# Side-chain replacements in a minibinder against a YceI-like protein

The target was a bacterial lipid/polyisoprenoid-binding YceI-like domain-containing protein, possibly just one domain of it. Its site combined a short helix, nearby loops and part of the N-terminal region.

Target sequence: MHTRAIAWAAAFAVVAAVACSKDESHDTRKAPAPAKTEAAKPATSAAAPAAASPLAEVAGTYEIDPTHTQVIFRVKHLGVSYQYGRFNKTSGKLSLDADPAKSSVELTIDAGSVYTADQKRDTHLKSPDFFDVKQFPQITFKSTRVKALGGNKFEVAGDLTLHGTTKPVTLQAELTGSGKDPWGGFRVGFEARTKVKRSDFGMTFMLDGLGDEVDIMATLEAVKK

The starting binder had 63 residues, with a helix and four strands: MLTKEEIVEILKKYYKKKGYKFSSLYDDDDDELYAFFFFSDKNTVLVEIFDKNGKFKDFDIII

Folding the sequences together gives this model.
């Protein structure tokens, strides 16, 4: 019999369970370091005429600013509440054209950068039960079609690679702003949303207690090359 | 000194008696070993944590 683990588990289970586990379920103990500057406030987005593409004034090649980019997910826990997580390390490129159909996005996410403000939960999320980051260190999205929806809104179809499985997904995206920054550059901002089923990507752990549907929300800022 | 495989086998036997099944192992080679166990009737996850030498460090319930 393995009395060593029994003795430790019994003693620490009582003390640890009382002291820690419930109060930490949603606490975000660390935020990623924000950029030191408050982004320039002057919104230069104008009410563009219907003939002008909303991307015409921002056309160009952009590199995603990882310090002003957040990829956030949420999942229903025990049918009771949404639990949020995010990835702290991202990279990518935008190619914006006056014709949205010629535009593209590529995003790479370090799966091991997952953060929920609970170190033990973050470690579990990195394990083979979830992201399995040793086997699948990257999550990627590569656009295949961009379609204007009117105003600053776009439909972005593309290939999401997650947990070693590639599936087509569609994002609902919005150009949220653009303008010169204080450092001589030009920036664009986007928000995007989608839903996926984690089981479609082989992530089936605890489907009875942790929802299959995952809401994904991204906000990004990118700098013109 | 116990190997990672020996630690896991010991814990599998211990927790099986308590209704937990081994779920996964995460090895942070630089620091710690994490063994996750699952009790499906209560949607409860338990983690046992060891240092790189196999010495017990901590455990928790992470529902």
């Amino acid at each position: 019999m393995h009395t060593r683990a029994i003795a430790w588990a019994a003693a620490f289970a009582v003390v640890a369970a009382v002291a820690c586990s419930k109060d930490e379920s949603h606490d975000t103990r660390k935020a990623p370091a924000p950029a030191k500057t408050e982004a320039a406030k002057p919104a230069t987005s104008a009410a563009a005429p219907a003939a002008a593409s909303p991307l015409a004034e921002v056309a160009g090649t952009y590199e995603i600013d990882p310090t002003h980019t957040q990829v956030i997910f949420r999942v229903k826990h025990l049918g009771v509440s949404y639990q949020y997580g995010r990835f702290n390390k991202t990279s990518g490129k935008l190619s914006l054209d006056a014709d949205p159909a010629k535009s593209s996005v590529e995003l790479t996410i370090d799966a091991g950068s997952v953060y929920t403000a609970d170190q033990k939960r973050d470690t579990h999320l990195k394990s083979p039960d979830f992201f399995d980051v040793k086997q699948f260190p990257q999550i990627t999205f590569k656009s295949t079609r961009v379609k204007a929806l009117g105003g600053n809104k776009f439909e972005v179809a593309g290939d999401l690679t997650l947990h070693g499985t590639t599936k087509p997904v569609t994002l609902q995206a919005e150009l949220t702003g653009s303008g010169k920054d204080p450092w001589g550059g030009f920036r664009v901002g986007f928000e995007a949303r989608t839903k996926v089923k984690r089981s479609d990507f082989g992530m089936t752990f605890m489907l009875d207690g942790l929802g299959d549907e995952v809401d994904i929300m991204a906000t990004l800022e990118a700098v013109k090359k | 000194m116990l190997t990672k495989e020996e630690i896991v086998e010991i814990l599998k036997k211990y927790y099986k008696k308590k209704g937990y099944k081994f779920s996964s192992l995460y090895d942070d080679d630089d620091d710690e070993l994490y063994a996750f166990f699952f009790f499906s009737d209560k949607n409860t996850v338990l983690v046992e944590i060891f240092d790189k030498n196999g010495k017990f460090k901590d455990f928790d319930i992470i529902i």

On the target, Q119, K120, T123, H124 and K126 lay in the short helix, while loops supplied S127, P128, D129, K134, F205 and M206. All structures and binding effects here came from computer prediction, not from experiments. Each trial was compared with the parent sequence, meaning the best design up to that point.

## Trial 1: F36->Q and D58->N

Binder F36, on strand 2, rested against target T123, H124 and S127, while D58, on strand 4, formed a salt bridge with target K120. With both replaced, the variant was predicted to bind far worse and was dropped.

The model could not place it reliably. Losing an aromatic surface, a charge pair or both could have been responsible.

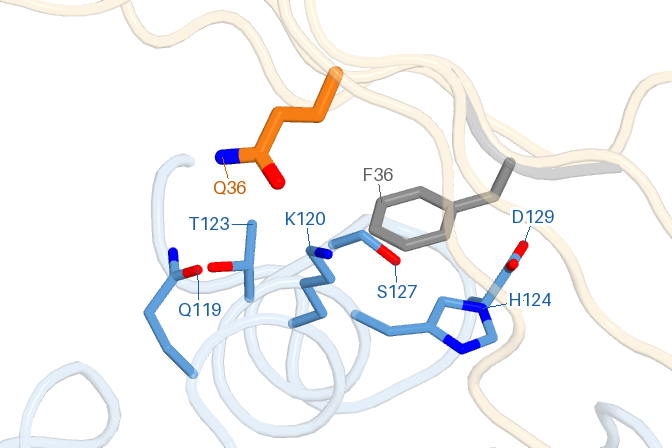
F36->Q laid onto the parent's pose near target T123, H124 and S127, with the old side chain gray, the new one orange and target residues blue. Here and below, any dashes link polar atoms that lie close in one sampled model; the text follows the consensus of the predictions, so the two can differ.

## Trial 2: E32->R

Binder E32, on strand 2, had no consistent contact with the target. Reversing its charge left predicted binding about the same, so the parent sequence stayed.

The binder shifted, but arginine found no lasting partner either, suggesting that charge mattered little here.

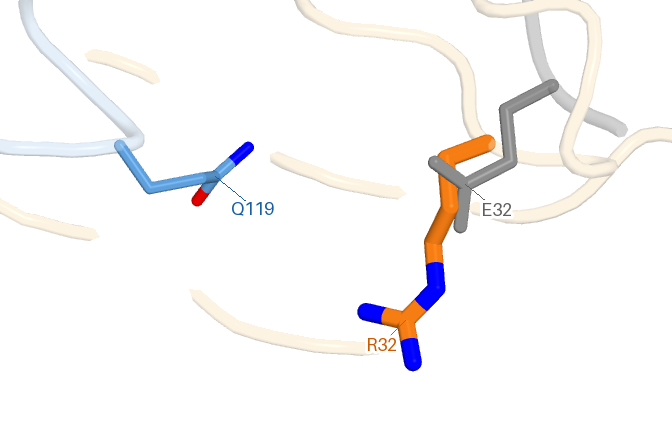
E32->R with target Q119.

## Trial 3: S23->R and F38->A

On binder strand 1, S23 hydrogen-bonded to target D129, and on strand 2, F38 lay against target F205 and M206. The two replacements were expected to make little difference and were not kept.

R23 formed a salt bridge with D129 and reached F205, while A38 held only F205. Binder S24 lost its hydrogen bonds to target S127 and D129, so gains and losses may have cancelled.

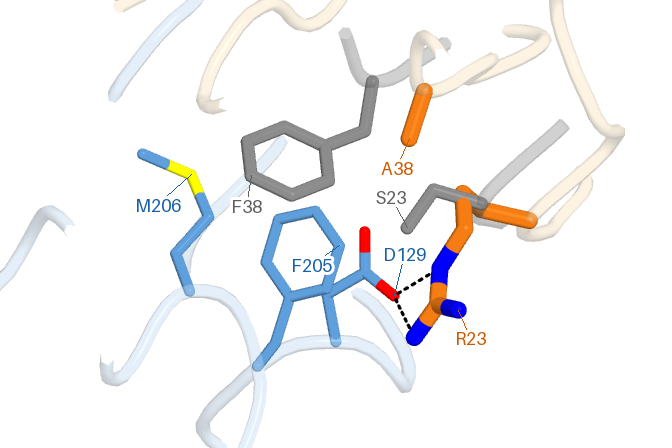
S23->R and F38->A with target D129, F205 and M206.

## Trial 4: I63->A

The binder's C-terminal I63 made a backbone hydrogen bond to target H77. Alanine was predicted to bind better, and this variant became the parent sequence.

In the adjusted pose, A63 sat against target M206 and the H77 bond was gone. A smaller side chain may have let the strand end settle beside the methionine.

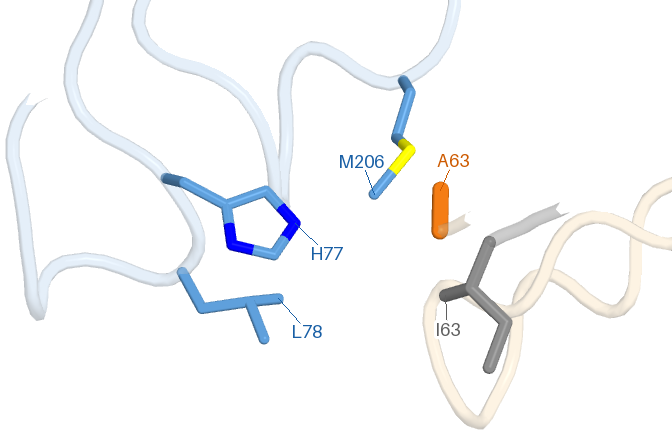
I63->A with target H77, L78 and M206.

## Trial 5: Y26->D and I49->V

Binder Y26, on strand 1, spanned target T123, K126, S127 and K134, and I49, on strand 3, touched target K120. Together the replacements were expected to hurt badly, and both were discarded.

No dependable pose emerged. Aspartate might seem suited to nearby lysines, but it cannot cover their aliphatic stems as a ring does. The shorter valine could also have contributed.

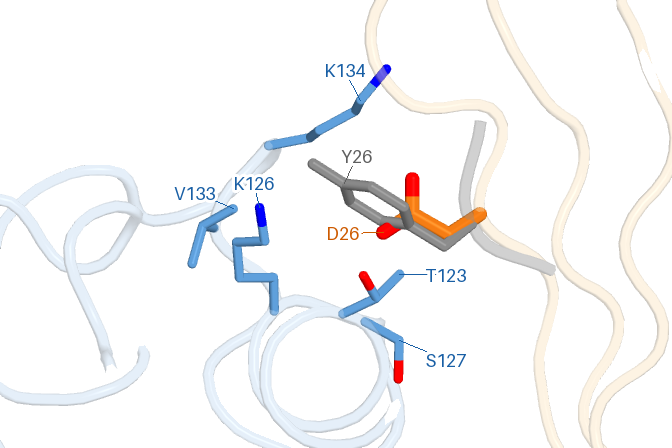
Y26->D laid onto the parent's pose near target T123, K126, S127 and K134.

## Trial 6: Y26->W and D60->W

Tryptophan replaced both binder Y26, with its contacts from target T123 to K134, and strand 4's D60, which formed salt bridges with target K22 and K120. Predicted binding was much worse, leaving the parent sequence unchanged.

W26 traded K134 for target P128, and W60 lay against K120 and T123 with no charge to pair. Binder S24 and Y34 lost hydrogen bonds to target S127 and Q119, and F36 left T123. The added bulk or the missing charge probably unsettled the sheet's fit.

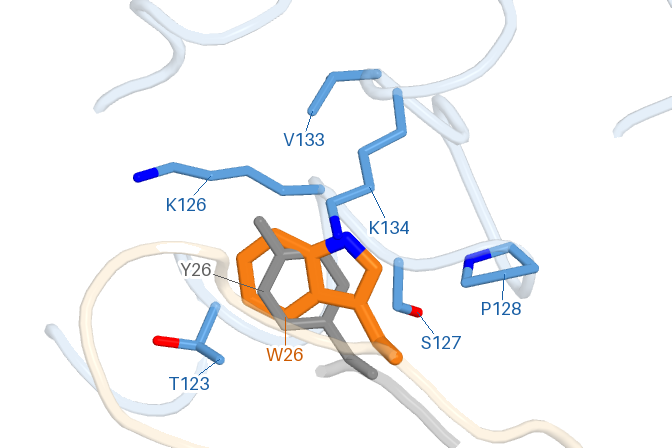
Y26->W with target T123, K126, S127, P128 and K134.

## Trial 7: F36->N

This time binder F36, the ring against target T123, H124 and S127, was replaced alone. Asparagine was predicted to bind far worse and was rejected.

N36 retained only H124, and the binder moved. With no other replacement involved, the loss belonged to this position, probably because a small polar group could not cover the surface that the ring had.

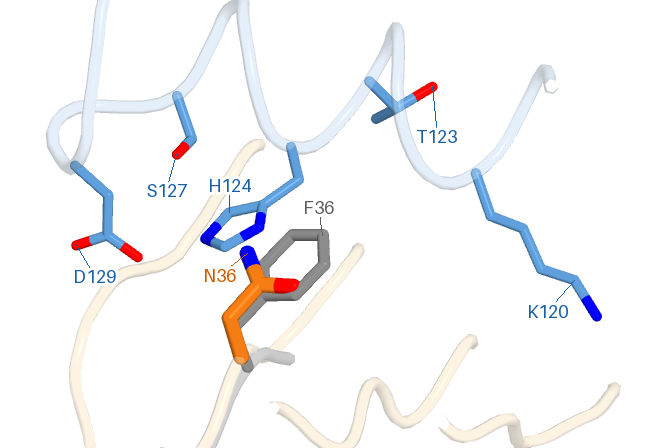
F36->N with target T123, H124 and S127.

## Trial 8: I10->Q and F36->L

Binder I10, in the helix, had no regular target contact, whereas F36 lay against target T123, H124 and S127. The pair was expected to hurt severely and was set aside.

The prediction gave no trustworthy placement. Leucine preserved hydrophobicity, hinting that ring size or flatness mattered too, although polar Q10 might have disturbed the binder's own fold.

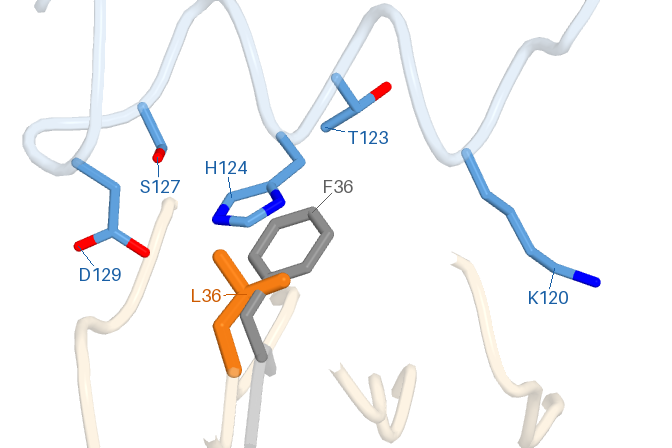
F36->L with target T123, H124 and S127.

## Trial 9: L2->N and D60->F

Binder L2, in the N-terminal loop, only grazed target M1, while D60 paired with target K22 and K120. This variant was predicted to bind much worse, so neither replacement survived.

N2 made no stable contact, and F60 touched K120 without either salt bridge. As in trial 6, binder S24 and Y34 lost their bonds to target S127 and Q119. The recurrence suggested that position 60 suited a small acid better than an aromatic, though it was never changed alone.

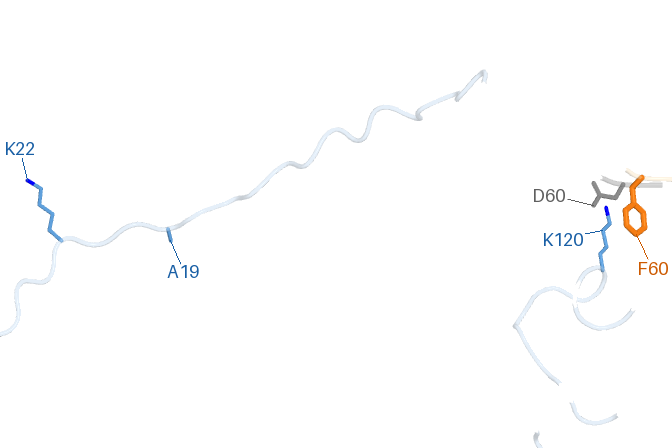
D60->F with target A19, K22 and K120.

## Trial 10: L25->N and F38->L

Binder L25, on strand 1, brushed target P128, and F38 contacted target F205 and M206. The replacements were expected to help, and both entered the parent sequence.

N25 still only brushed P128, and L38 kept F205. Binder Y26 gained target V133, but D29 lost its salt bridge to target K134, and N43 lost packing against target M206 and G209. These contacts did not clearly explain the improvement.

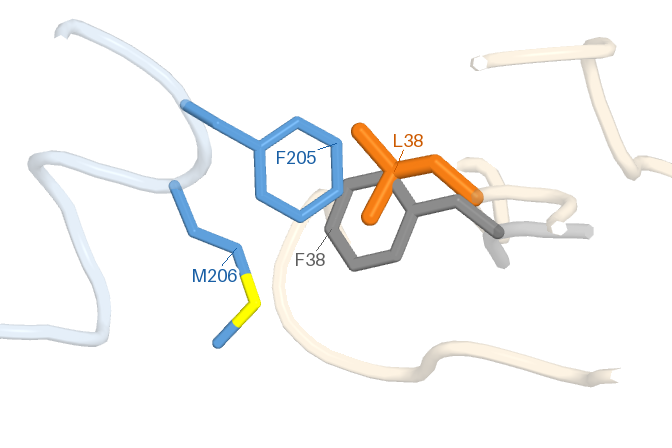
F38->L with target F205 and M206.

## Trial 11: D27->A

Binder D27, on strand 1, hydrogen-bonded to target K134 through its backbone. Predicted binding was essentially unchanged with alanine, which was not adopted.

A27 made the same bond, although binder N43 slipped off target L78. A main-chain interaction needs no carboxylate, which likely explained the tolerance.

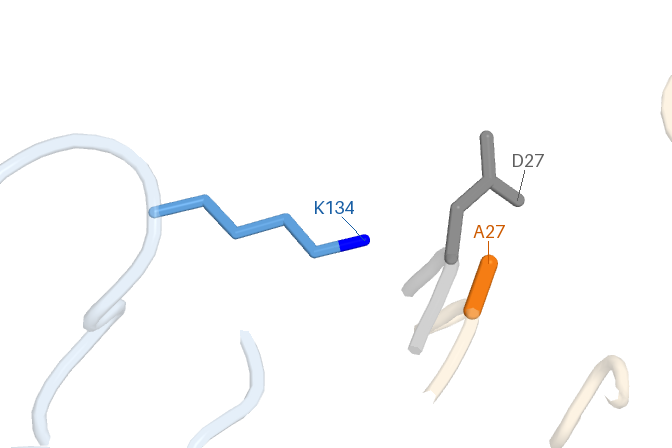
D27->A with target K134.

## Trial 12: S23->A and F59->V

Binder S23 hydrogen-bonded to target D129 and touched F205, while F59, on strand 4, lay against target W8 and V18. The resulting design was predicted to bind better and took over as the parent sequence.

A23 kept F205 without the hydrogen bond, and V59 contacted target A7 instead. The smaller valine may have suited the target's N-terminal region, but this trial could not separate the two effects.

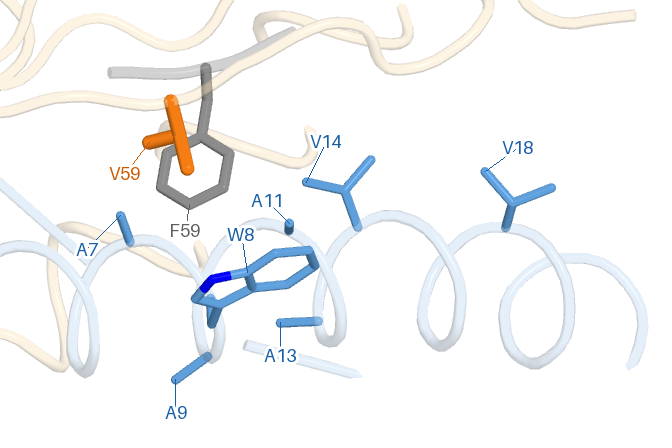
F59->V with target A7, W8 and V18.

## Trial 13: N25->D and N43->G

Binder N25 was at the edge of target P128. N43, in a binder loop, touched target L78 and hydrogen-bonded to the backbone of G209. The combination was expected to hurt greatly and was abandoned.

D25 remained peripheral, and G43 scarcely reached target M206. Binder D28 and D29 gained salt bridges to target K126 and K134, but Y34 and F36 both left T123. Glycine may have removed a loop anchor, and the new charge pairs apparently could not make up for the lost packing.

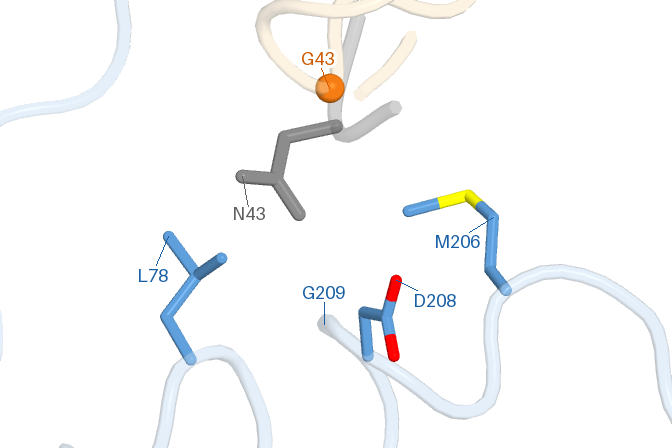
N43->G with target L78, M206, D208 and G209.

## Trial 14: A23->S and D27->V

Binder A23 touched target F205, and D27 made its backbone bond to target K134. Restoring serine and introducing valine had little effect on predicted binding, so the parent sequence stood.

S23 regained target D129, and V27 preserved the backbone bond. Both positions seemed tolerant, indirectly suggesting that F59->V had mattered more in trial 12.

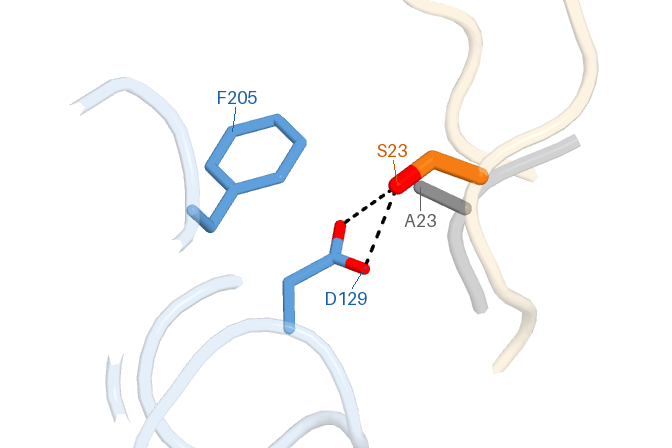
A23->S with target D129 and F205.

## Trial 15: F36->S and A63->V

Binder F36 covered target T123, H124 and S127, and A63 met target M206. The variant was predicted to bind far worse and went no further.

Its position on the target was uncertain. Given trial 7, removing the ring was the likelier cause, and the effect of valine remained unknown.

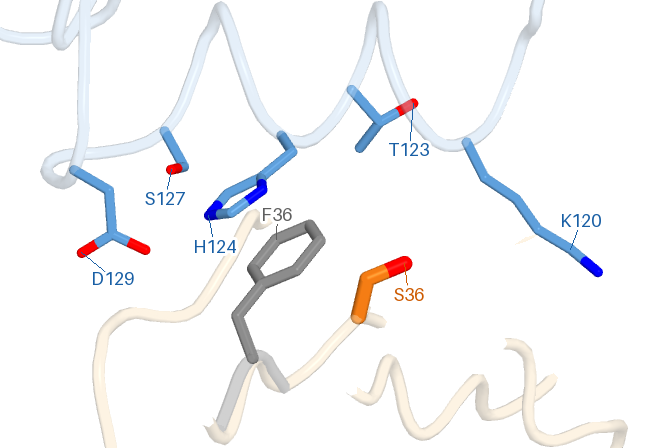
F36->S laid onto the parent's pose near target T123, H124 and S127.

## Trial 16: L2->Y and L38->I

Binder L2 now had no persistent target contact, and L38 rested on target F205. These replacements were expected neither to help nor to hurt appreciably, and were not retained.

Y2 found no partner, while I38 kept F205. Either branched hydrophobic side chain appeared adequate there.

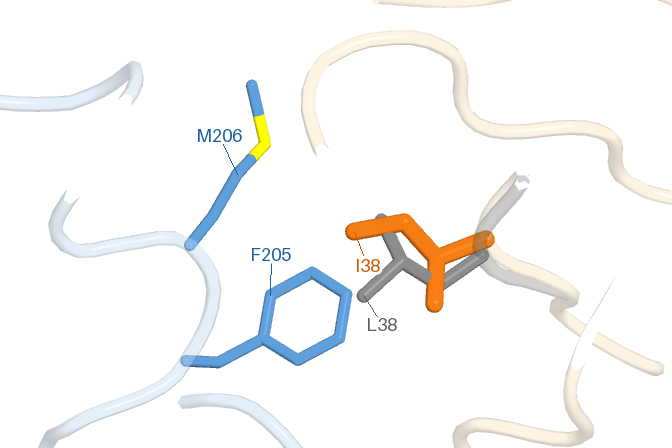
L38->I with target F205 and M206.

## Trial 17: N43->K and F50->Y

Binder N43 contacted target L78 and the G209 backbone, while F50, on strand 3, touched target V14. Better binding was predicted, and both replacements were kept.

K43 lay along target L78, D208 and G209, and binder L38 gained M206. Y50 had no sustained contact, and binder F56 left target A11. Lysine's reach and its charge near D208 may have helped, though no salt bridge appeared and neither replacement was tested alone.

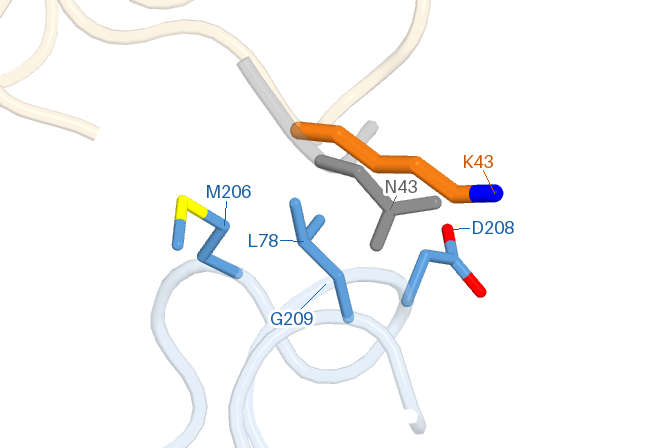
N43->K with target L78, M206, D208 and G209.

## What the predictions favored

The best design carried S23->A, L25->N, F38->L, N43->K, F50->Y, F59->V and I63->A. It was predicted to bind far better than the start, with a confidently modelled interface.

Final sequence: MLTKEEIVEILKKYYKKKGYKFASNYDDDDDELYAFFLFSDKKTVLVEIYDKNGKFKDVDIIA

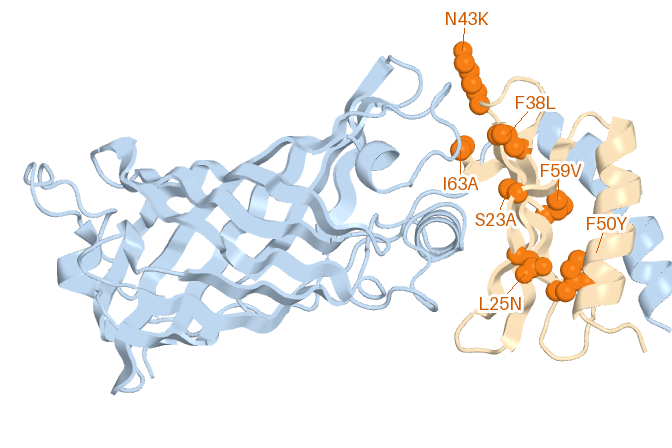
The final complex, with the target pale blue, the binder pale orange and side chains that differ from the start as orange spheres.

The predictions favored a sheet presenting aromatic rings to the target's short helix and the loop after it. The clearest case was binder F36 against target T123, H124 and S127. Binder Y26 and Y34 extended that surface, and S24 added hydrogen bonds to target S127 and D129. Target K120 was met by acidic binder D58 and D60, together with hydrophobic I49 and I62, although the evidence for the acids came only from paired replacements.

Around target F205 and M206, the favored design used modest nonpolar side chains at binder positions 23, 38, 45 and 63, with a long lysine at 43 reaching the neighboring loops. Binder positions 23, 27 and 32 tolerated varied chemistry.

The predictions argued most firmly against giving up the binder's ring at 36. Less certainly, they disfavored aromatics at 60, aspartate or tryptophan at 26, glycine at 43, and trading packing on target T123 for peripheral salt bridges.